Editing a minibinder against a Paenibacillus helix-turn-helix protein

The starting design is a 64-residue minibinder with three helices, and the model cannot settle on how it sits against its target. That target is an HTH cro/C1-type domain-containing protein from Paenibacillus, possibly represented here by a single domain. Every structure described, and every gain, loss or tie, is a computed estimate and not a measurement.

Target sequence: MALFKERLKELRLERGLTQEQLAEQMDIPASSIRRLEVSDSIPRRERLLSFSTFFGESIDYLMGNTNERQRDKKEENNFTPTEEELSRERTEYVIRELVKKYNIDLTNPQDIETLEDMIKIVHRNSQK

Starting design: MSEEELRNLVYYLFILVYKYVSETMSDEDFEEFNRMFRRFMKAEGEELEEILKELLKFFKRVAQ

In silico complex, binder last:
Amino acid sequence: MALFKERLKELRLERGLTQEQLAEQMDIPASSIRRLEVSDSIPRRERLLSFSTFFGESIDYLMGNTNERQRDKKEENNFTPTEEELSRERTEYVIRELVKKYNIDLTNPQDIETLEDMIKIVHRNSQK
Amino acid sequence: MSEEELRNLVYYLFILVYKYVSETMSDEDFEEFNRMFRRFMKAEGEELEEILKELLKFFKRVAQ
């Protein structure tokens, strides 16, 4: 499982940039880069999108949800489902497995209800 | 469920919460989200299940 801070550092070093040089090219404070590379914190979505645009990598890659780089996709570009479709299917699978196994092993129905609510939110947002 | 499988599921739920509700979270709620995530990154054993329960309660509250 890869952390955002590790992927940020890897992509920065791949471009041969110091933290200050990256900050300058992205027009953000150098302190922001320094903090993101040493903390286990996840940046706000607007900031995450700016890294995605700058490096040309998906948000899912930056967040460690996939190991697939956009540069590698050119070799496998022909007929794969979209990343959103794969993420949705994985999300539904994961939630269903949690509901199935967690419900059997736990006695608290409120936790099961919460997982089911997450499935409803995923389905609702996927239709928009 | 193994501890490794639970860890991967909890991580995916953090990503899910982030993707679907992070833009509507207050600054205070987003800081709480990140505190839970930092605990998760250091968590072992029973702490993983406790963090899962905290994340589910958090999601239910912020998704209302």

Each round edits the binder and compares the result with the working design, the best one so far.

What do p.Phe33Tyr and p.Arg38Ala do in round 1? The modelled interface is about as good as before, so neither is kept. Both lie in the binder's second helix, where Tyr33 only grazes the target's Ile42 and Ala38 the target's Asp40. The start offers no reliable contacts for comparison.

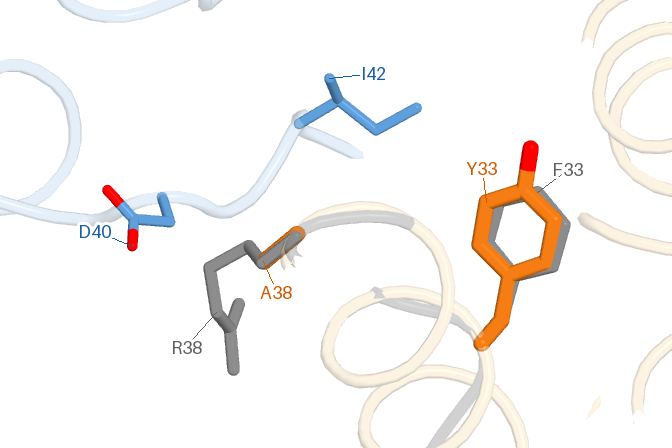
The edits p.Phe33Tyr and p.Arg38Ala near target Asp40 and Ile42, with the old binder overlaid on the new pose; close-ups show old side chains gray, new ones orange and target residues blue. The close-ups each come from a single predicted structure, whose polar contacts are dashed; the description keeps to bonds found in a majority of the models.

How does p.Tyr12Gln, in the first helix, fare in round 2? The design is more likely to bind, by the model, and becomes the working design. The binder now has a defined pose, with Gln12 hydrogen-bonding to the target's Asn65 and resting against its His123. A slimmer, flexible amide may suit this polar spot better than a rigid ring.

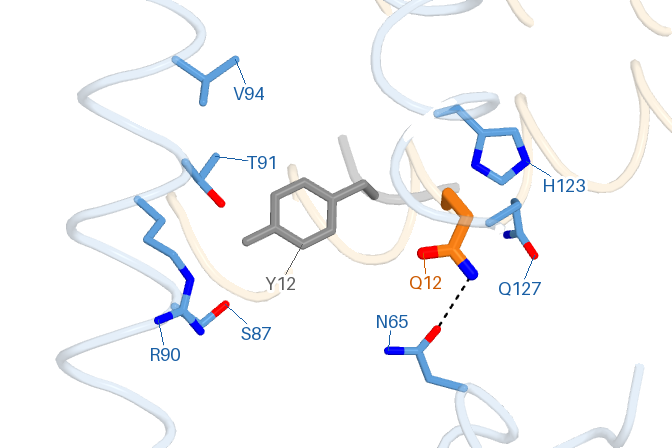
The edit p.Tyr12Gln among target residues including Asn65, Arg90 and His123.

Round 3 pairs p.Phe30Leu with p.Phe59Tyr; what follows? The modelled interface deteriorates. Phe30, in the second helix, lay against the target's Pro43 and Arg44, while Phe59, in the third, had no consistent partner. The variant cannot be placed reliably, and the two effects cannot be separated.

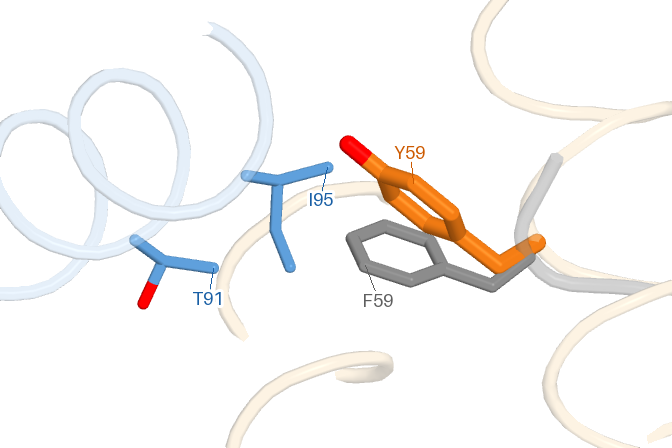
The edit p.Phe59Tyr, overlaid on the earlier pose, near target Thr91 and Ile95.

What about p.Lys19Arg in round 4? By the model, this variant is less likely to bind. Lys19, in the first helix, formed a salt bridge with the target's Asp60, and with arginine the pose becomes uncertain. Since the charge is preserved, the broader tip may fit poorly, though the contacts do not show why.

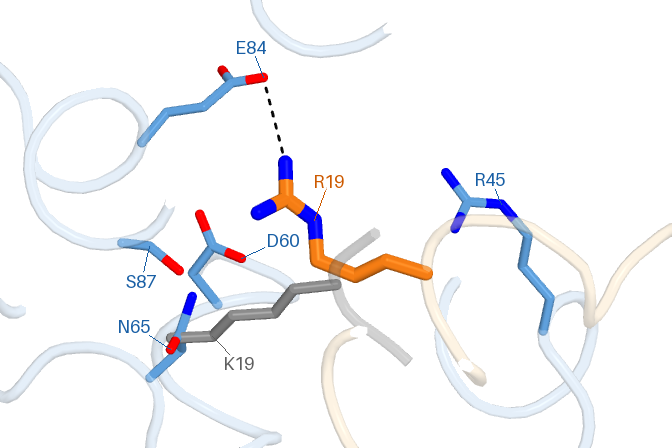
The edit p.Lys19Arg near target Arg45, Asp60 and Ser87.

Where do p.Leu16Pro and p.Arg38Gly lead in round 5? The modelled interface deteriorates, and no dependable pose remains. Leu16 had no regular target contact, whereas Arg38 leaned on the target's Asp40 and hydrogen-bonded to its Ser41. Proline interrupts a helix's backbone hydrogen bonds and glycine loosens a helix, so either edit could be responsible.

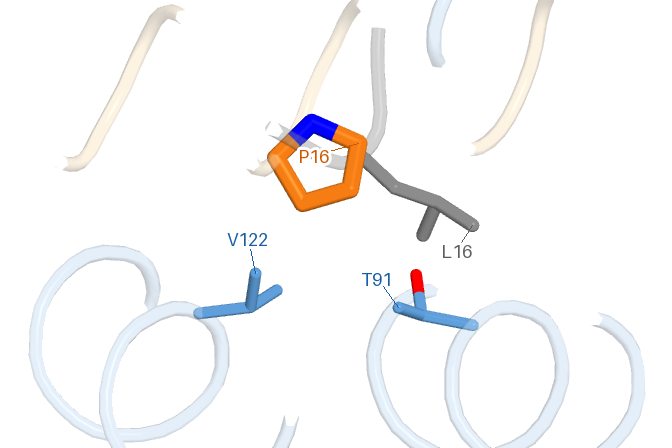
The edit p.Leu16Pro near target Thr91 and Val122.

And p.Phe30Ser, alone in round 6? The design is about as likely to bind, by the model, and the edit is not adopted. Serine gives up the ring's contact with the target's Pro43 and Arg44, and the binder sits differently. The ring thus seems dispensable, at least in this other pose.

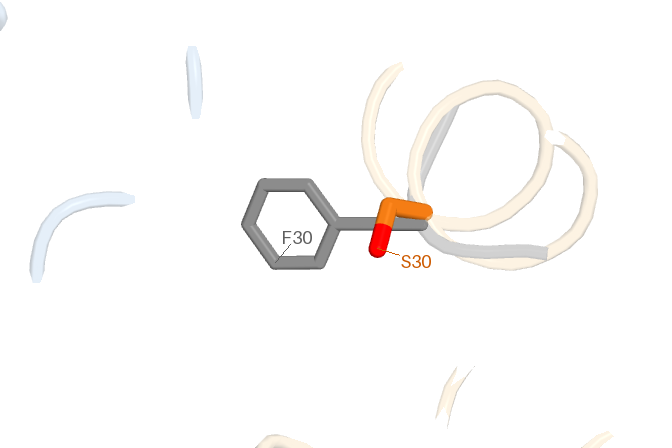
The edit p.Phe30Ser, with the old binder overlaid on the new pose and no target residue near enough to draw.

What comes of p.Ile15Lys with p.Tyr18Gly in round 7? Binding becomes less likely, by the model, and the placement is unresolved. In the first helix, Ile15 touched the target's Met63 and Asn65. Tyr18 lay among the target's Ile42, Arg45, Leu48 and Met63, hydrogen-bonding to the backbone of Pro43 and Arg45. Adding a charge beside this largely hydrophobic patch could hurt, as could removing a whole side chain.

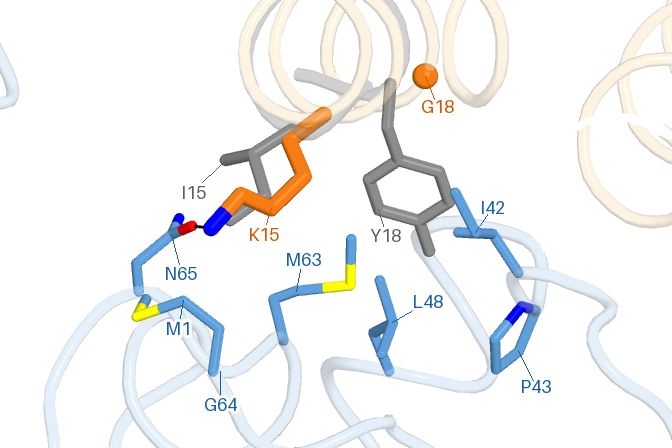
The edits p.Ile15Lys and p.Tyr18Gly near target Ile42, Leu48, Met63 and Asn65.

How does round 8 go, with p.Phe37Lys? The modelled interface deteriorates. Phe37, in the second helix, covered the target's Asp40 and Ile42, and the lysine variant has no clear pose. Although lysine might pair with the aspartate, a broad nonpolar face against Ile42 appears to matter more.

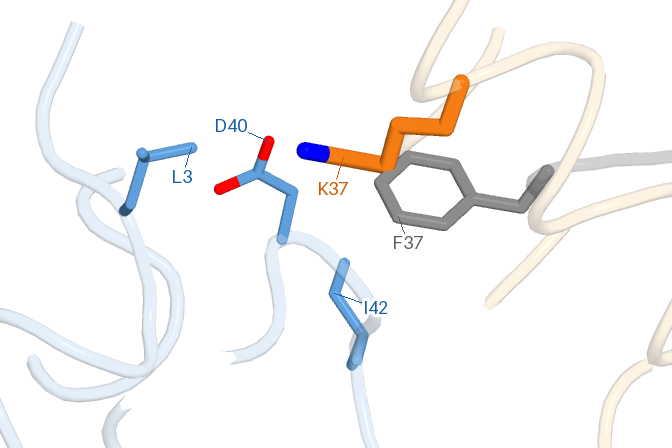
The edit p.Phe37Lys near target Leu3, Asp40 and Ile42.

Round 9 brings p.Tyr18Thr and p.Tyr20Met to the first helix; with what result? The design is far more likely to bind, by the model, and both edits are carried forward. Thr18 keeps only the contact with the target's Ile42, while Met20 meets the target's Ile121, Val122 and Asn125, where tyrosine had no lasting partner.

The pose shifts as well. The binder's Met1 reaches target Lys101, Phe14 reaches target Ile42, and Ser22 hydrogen-bonds to the backbone of target Arg45. Meanwhile the binder's Glu23 loses its salt bridge to that arginine, and Leu9 leaves target Ile119. Shedding two bulky rings may let the helix seat better, but neither edit can be credited alone.

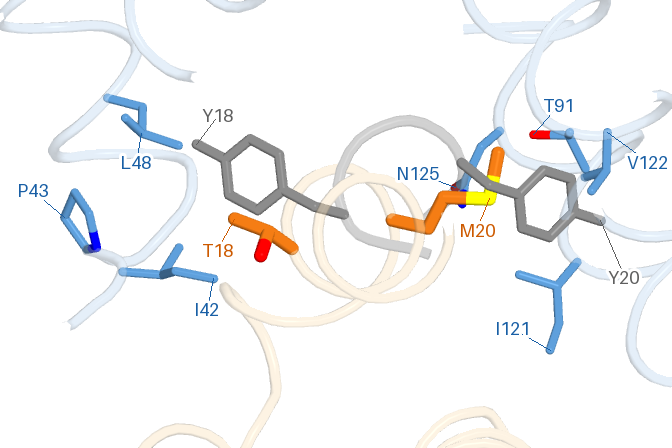
The edits p.Tyr18Thr and p.Tyr20Met with target Ile42, Ile121, Val122 and Asn125.

What happens with p.Glu23Asp and p.Phe59Tyr in round 10? The modelled interface improves, and the pair joins the working design. At the end of the first helix, Glu23 hydrogen-bonded to the backbone of the target's Glu46. The shorter Asp23 also engages the backbone and surface of target Arg45, although it remains near Glu46's like charge. Tyr59 loses phenylalanine's contact with target Met118 and Ile121, and the binder's Met20 and Met41 part from target Asn125 and Asp40 respectively. The extra backbone bonding is a plausible, unisolated cause.

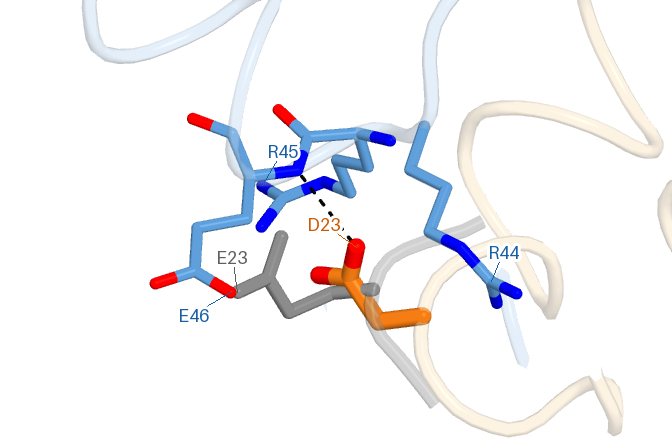
The edit p.Glu23Asp beside target Arg44, Arg45 and Glu46.

What do p.Glu49Tyr and p.Lys60Leu, both in the third helix, do in round 11? They leave the modelled interface roughly level and are dropped. Neither original residue had a consistent partner. In a shifted pose, Tyr49 hydrogen-bonds to and rests on the target's His123, and Leu60 meets its Ile112, so new contacts need not bring a net gain.

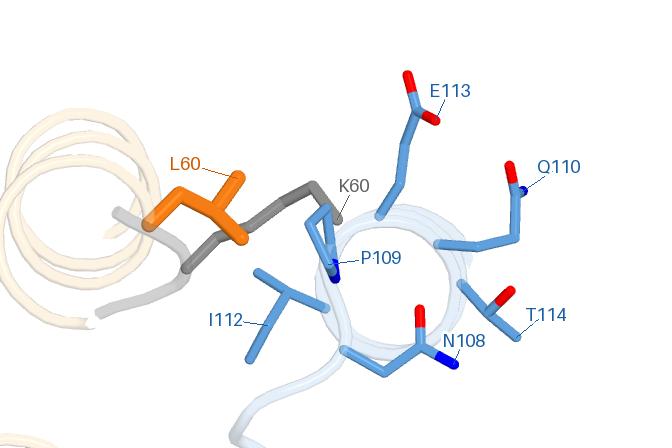
The edit p.Lys60Leu near target Ile112, Glu113 and Thr114.

How do p.Ser26Glu and p.Arg38Lys compare in round 12? The likelihood of binding hardly moves, by the model, and the working design stays. Binder position 26, in a loop, only skims the target's Arg44 with either residue. Lys38 merely brushes target Asp40 and Ser41, where arginine rested on Asp40. New contacts with target Met1, Met63 and Val94 may offset the loss of Gln12's hydrogen bond to target Asn65.

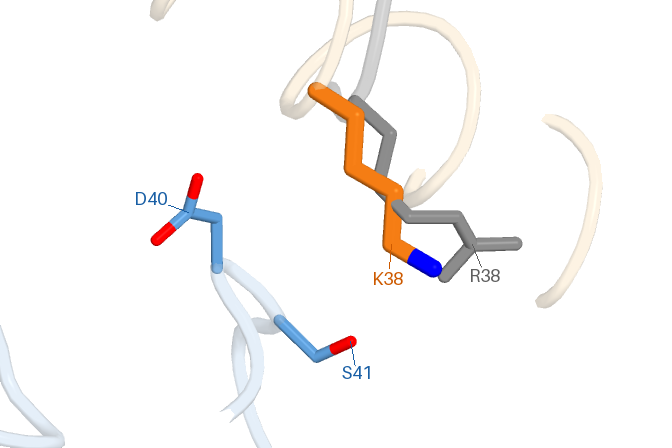
The edit p.Arg38Lys beside target Asp40 and Ser41.

Round 13 combines p.Phe14Tyr and p.Lys19Leu in the first helix; what is the effect? The modelled interface holds about steady, and neither is retained. Tyr14 lies against the target's Ile42 as phenylalanine did. Leu19 keeps the backbone hydrogen bond to target Arg45 but trades the Asp60 salt bridge for contact with target Ile59, as the pose shifts. That bridge therefore looks replaceable.

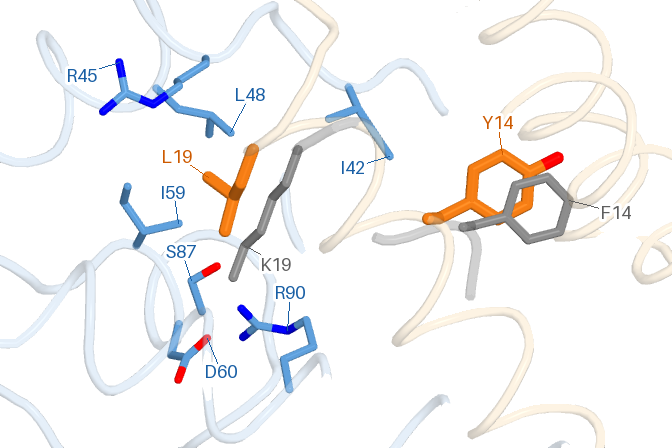
The edits p.Phe14Tyr and p.Lys19Leu near target Ile42, Arg45, Ile59 and Asp60.

What does p.Thr18Trp do in round 14? It makes the design less likely to bind, by the model. Where threonine touched only the target's Ile42, tryptophan also spreads over Arg44, Arg45, Leu48, Ile59 and Met63 and hydrogen-bonds to the Pro43 backbone. However, the binder moves: despite gains elsewhere, its Gln12 and Ile15 lose target Asn65, and its Phe14 loses target Ile42. The large ring may fill this site at its neighbors' expense.

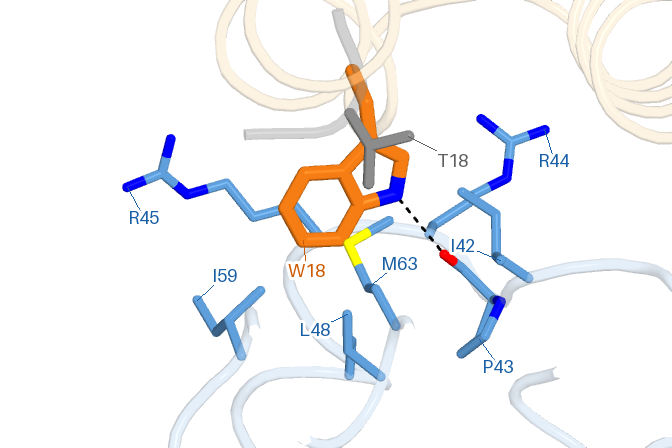
The edit p.Thr18Trp among target Ile42, Pro43, Arg45, Leu48, Ile59 and Met63.

And p.Leu9Phe in round 15? The modelled interface is essentially no better or worse, so leucine stays. Leu9, in the first helix, had no persistent contact, while the larger ring reaches the target's Leu98 in a shifted pose. The hydrophobic pairing appears tolerated without adding much.

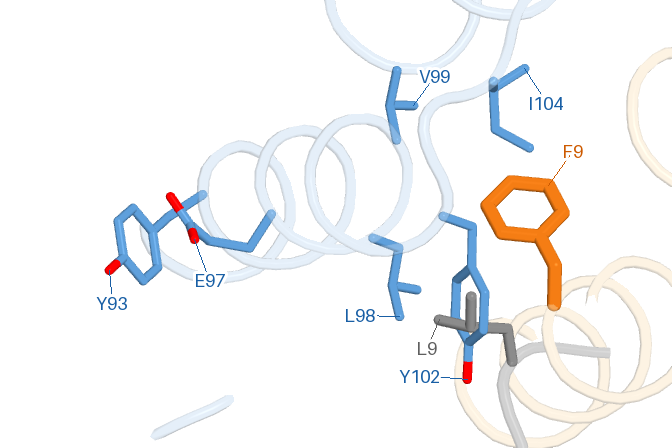
The edit p.Leu9Phe near target Tyr93, Glu97 and Leu98.

What follows from p.Phe30Gln and p.Asn34Ser in round 16? The modelled interface deteriorates sharply, leaving no trustworthy pose. Phe30 lay against the target's Pro43 and Arg44, while Asn34, one helical turn along, touched target Ser41 and hydrogen-bonded to the Ile42 backbone. Serine may be too short for that bond. Yet losing the ring, tolerated in an earlier design, could also matter here.

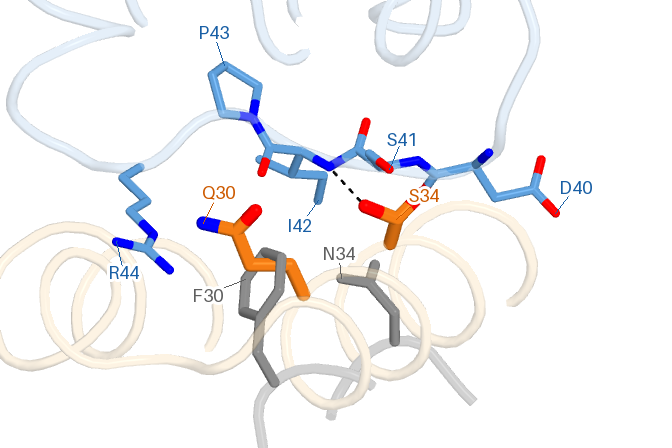
The edits p.Phe30Gln and p.Asn34Ser along target Ser41, Ile42, Pro43 and Arg44.

How do p.Lys19Phe and p.Asn34Gln fare in round 17? The design is more likely to bind, by the model, and both are kept. Phe19 gives up the salt bridge with the target's Asp60, retains the backbone hydrogen bond to target Arg45, and lies against Arg45 and Ile59. Gln34 preserves asparagine's contacts. As the pose shifts, the binder's Met1, Glu5 and Leu6 engage target Glu97, Lys100 and Lys101 respectively, while its Phe14, Ile15 and Phe30 lose target Ile42, Asn65 and Pro43. The ring's flat face may suit this site, but the edits are not tested separately.

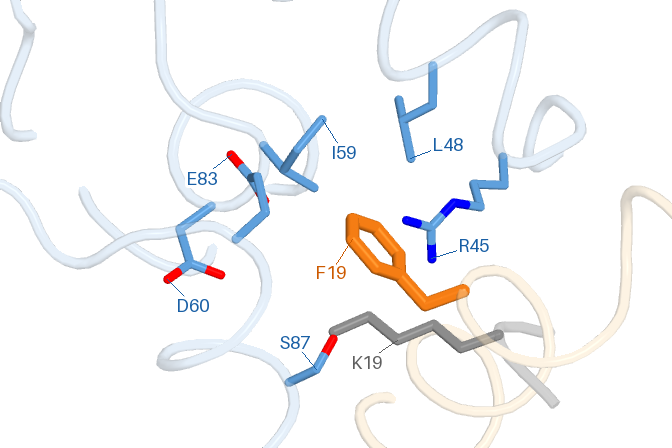
The edit p.Lys19Phe near target Arg45, Leu48, Ile59 and Asp60.

Which design is best overall? It is the one from round 17, carrying p.Tyr12Gln, p.Tyr18Thr, p.Lys19Phe, p.Tyr20Met, p.Glu23Asp, p.Asn34Gln and p.Phe59Tyr. By the model, it is far more likely to bind than the start, and its interface is confidently predicted.

Final design: MSEEELRNLVYQLFILVTFMVSDTMSDEDFEEFQRMFRRFMKAEGEELEEILKELLKFYKRVAQ

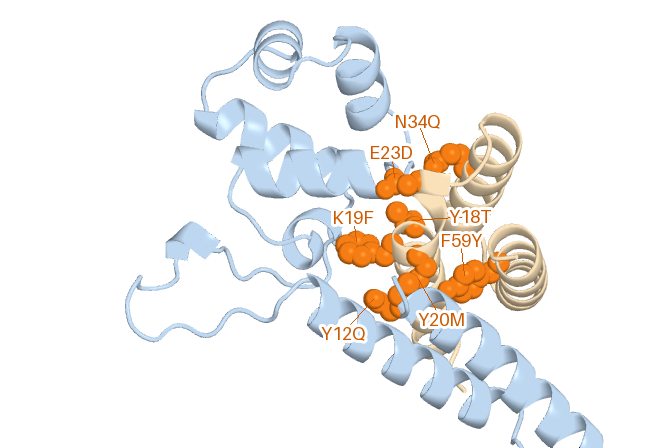
The whole final complex, with the target pale blue, the binder pale orange and side chains that differ from the start as orange spheres.

What does this target want from a binder? The predictions favor a first helix that mixes polar and hydrophobic contacts. Gln12, the only gain traced to a single edit, ends up hydrogen-bonding to target Asn65 and Arg90. Nonpolar Ile15, Leu16 and Phe19 cover target Met63, Arg90, Thr91, Arg45 and Ile59, with compact Thr18 against target Ile42 and flexible Met20 against target Asn125.

Along the target's stretch from Asp40 to Glu46, they favor backbone hydrogen bonds from the binder's Ser22, Asp23 and an amide at 34, together with an aromatic ring at 37. In the final model, the binder's Glu5, Asp27, Glu49 and Lys60 also form salt bridges with target Lys100, Arg44, Lys101 and Asp117 respectively, and its Leu52 and Leu56 cover target Leu98, though none of these is shown to be essential.

The predictions disfavor tryptophan at binder position 18, arginine at 19 and lysine at 37. Proline or glycine within the helices, lysine at 15 and serine at 34 are suspect, but appear only in paired edits. Overall, the model favors side chains that let the whole binder seat well over those that simply touch more of the target.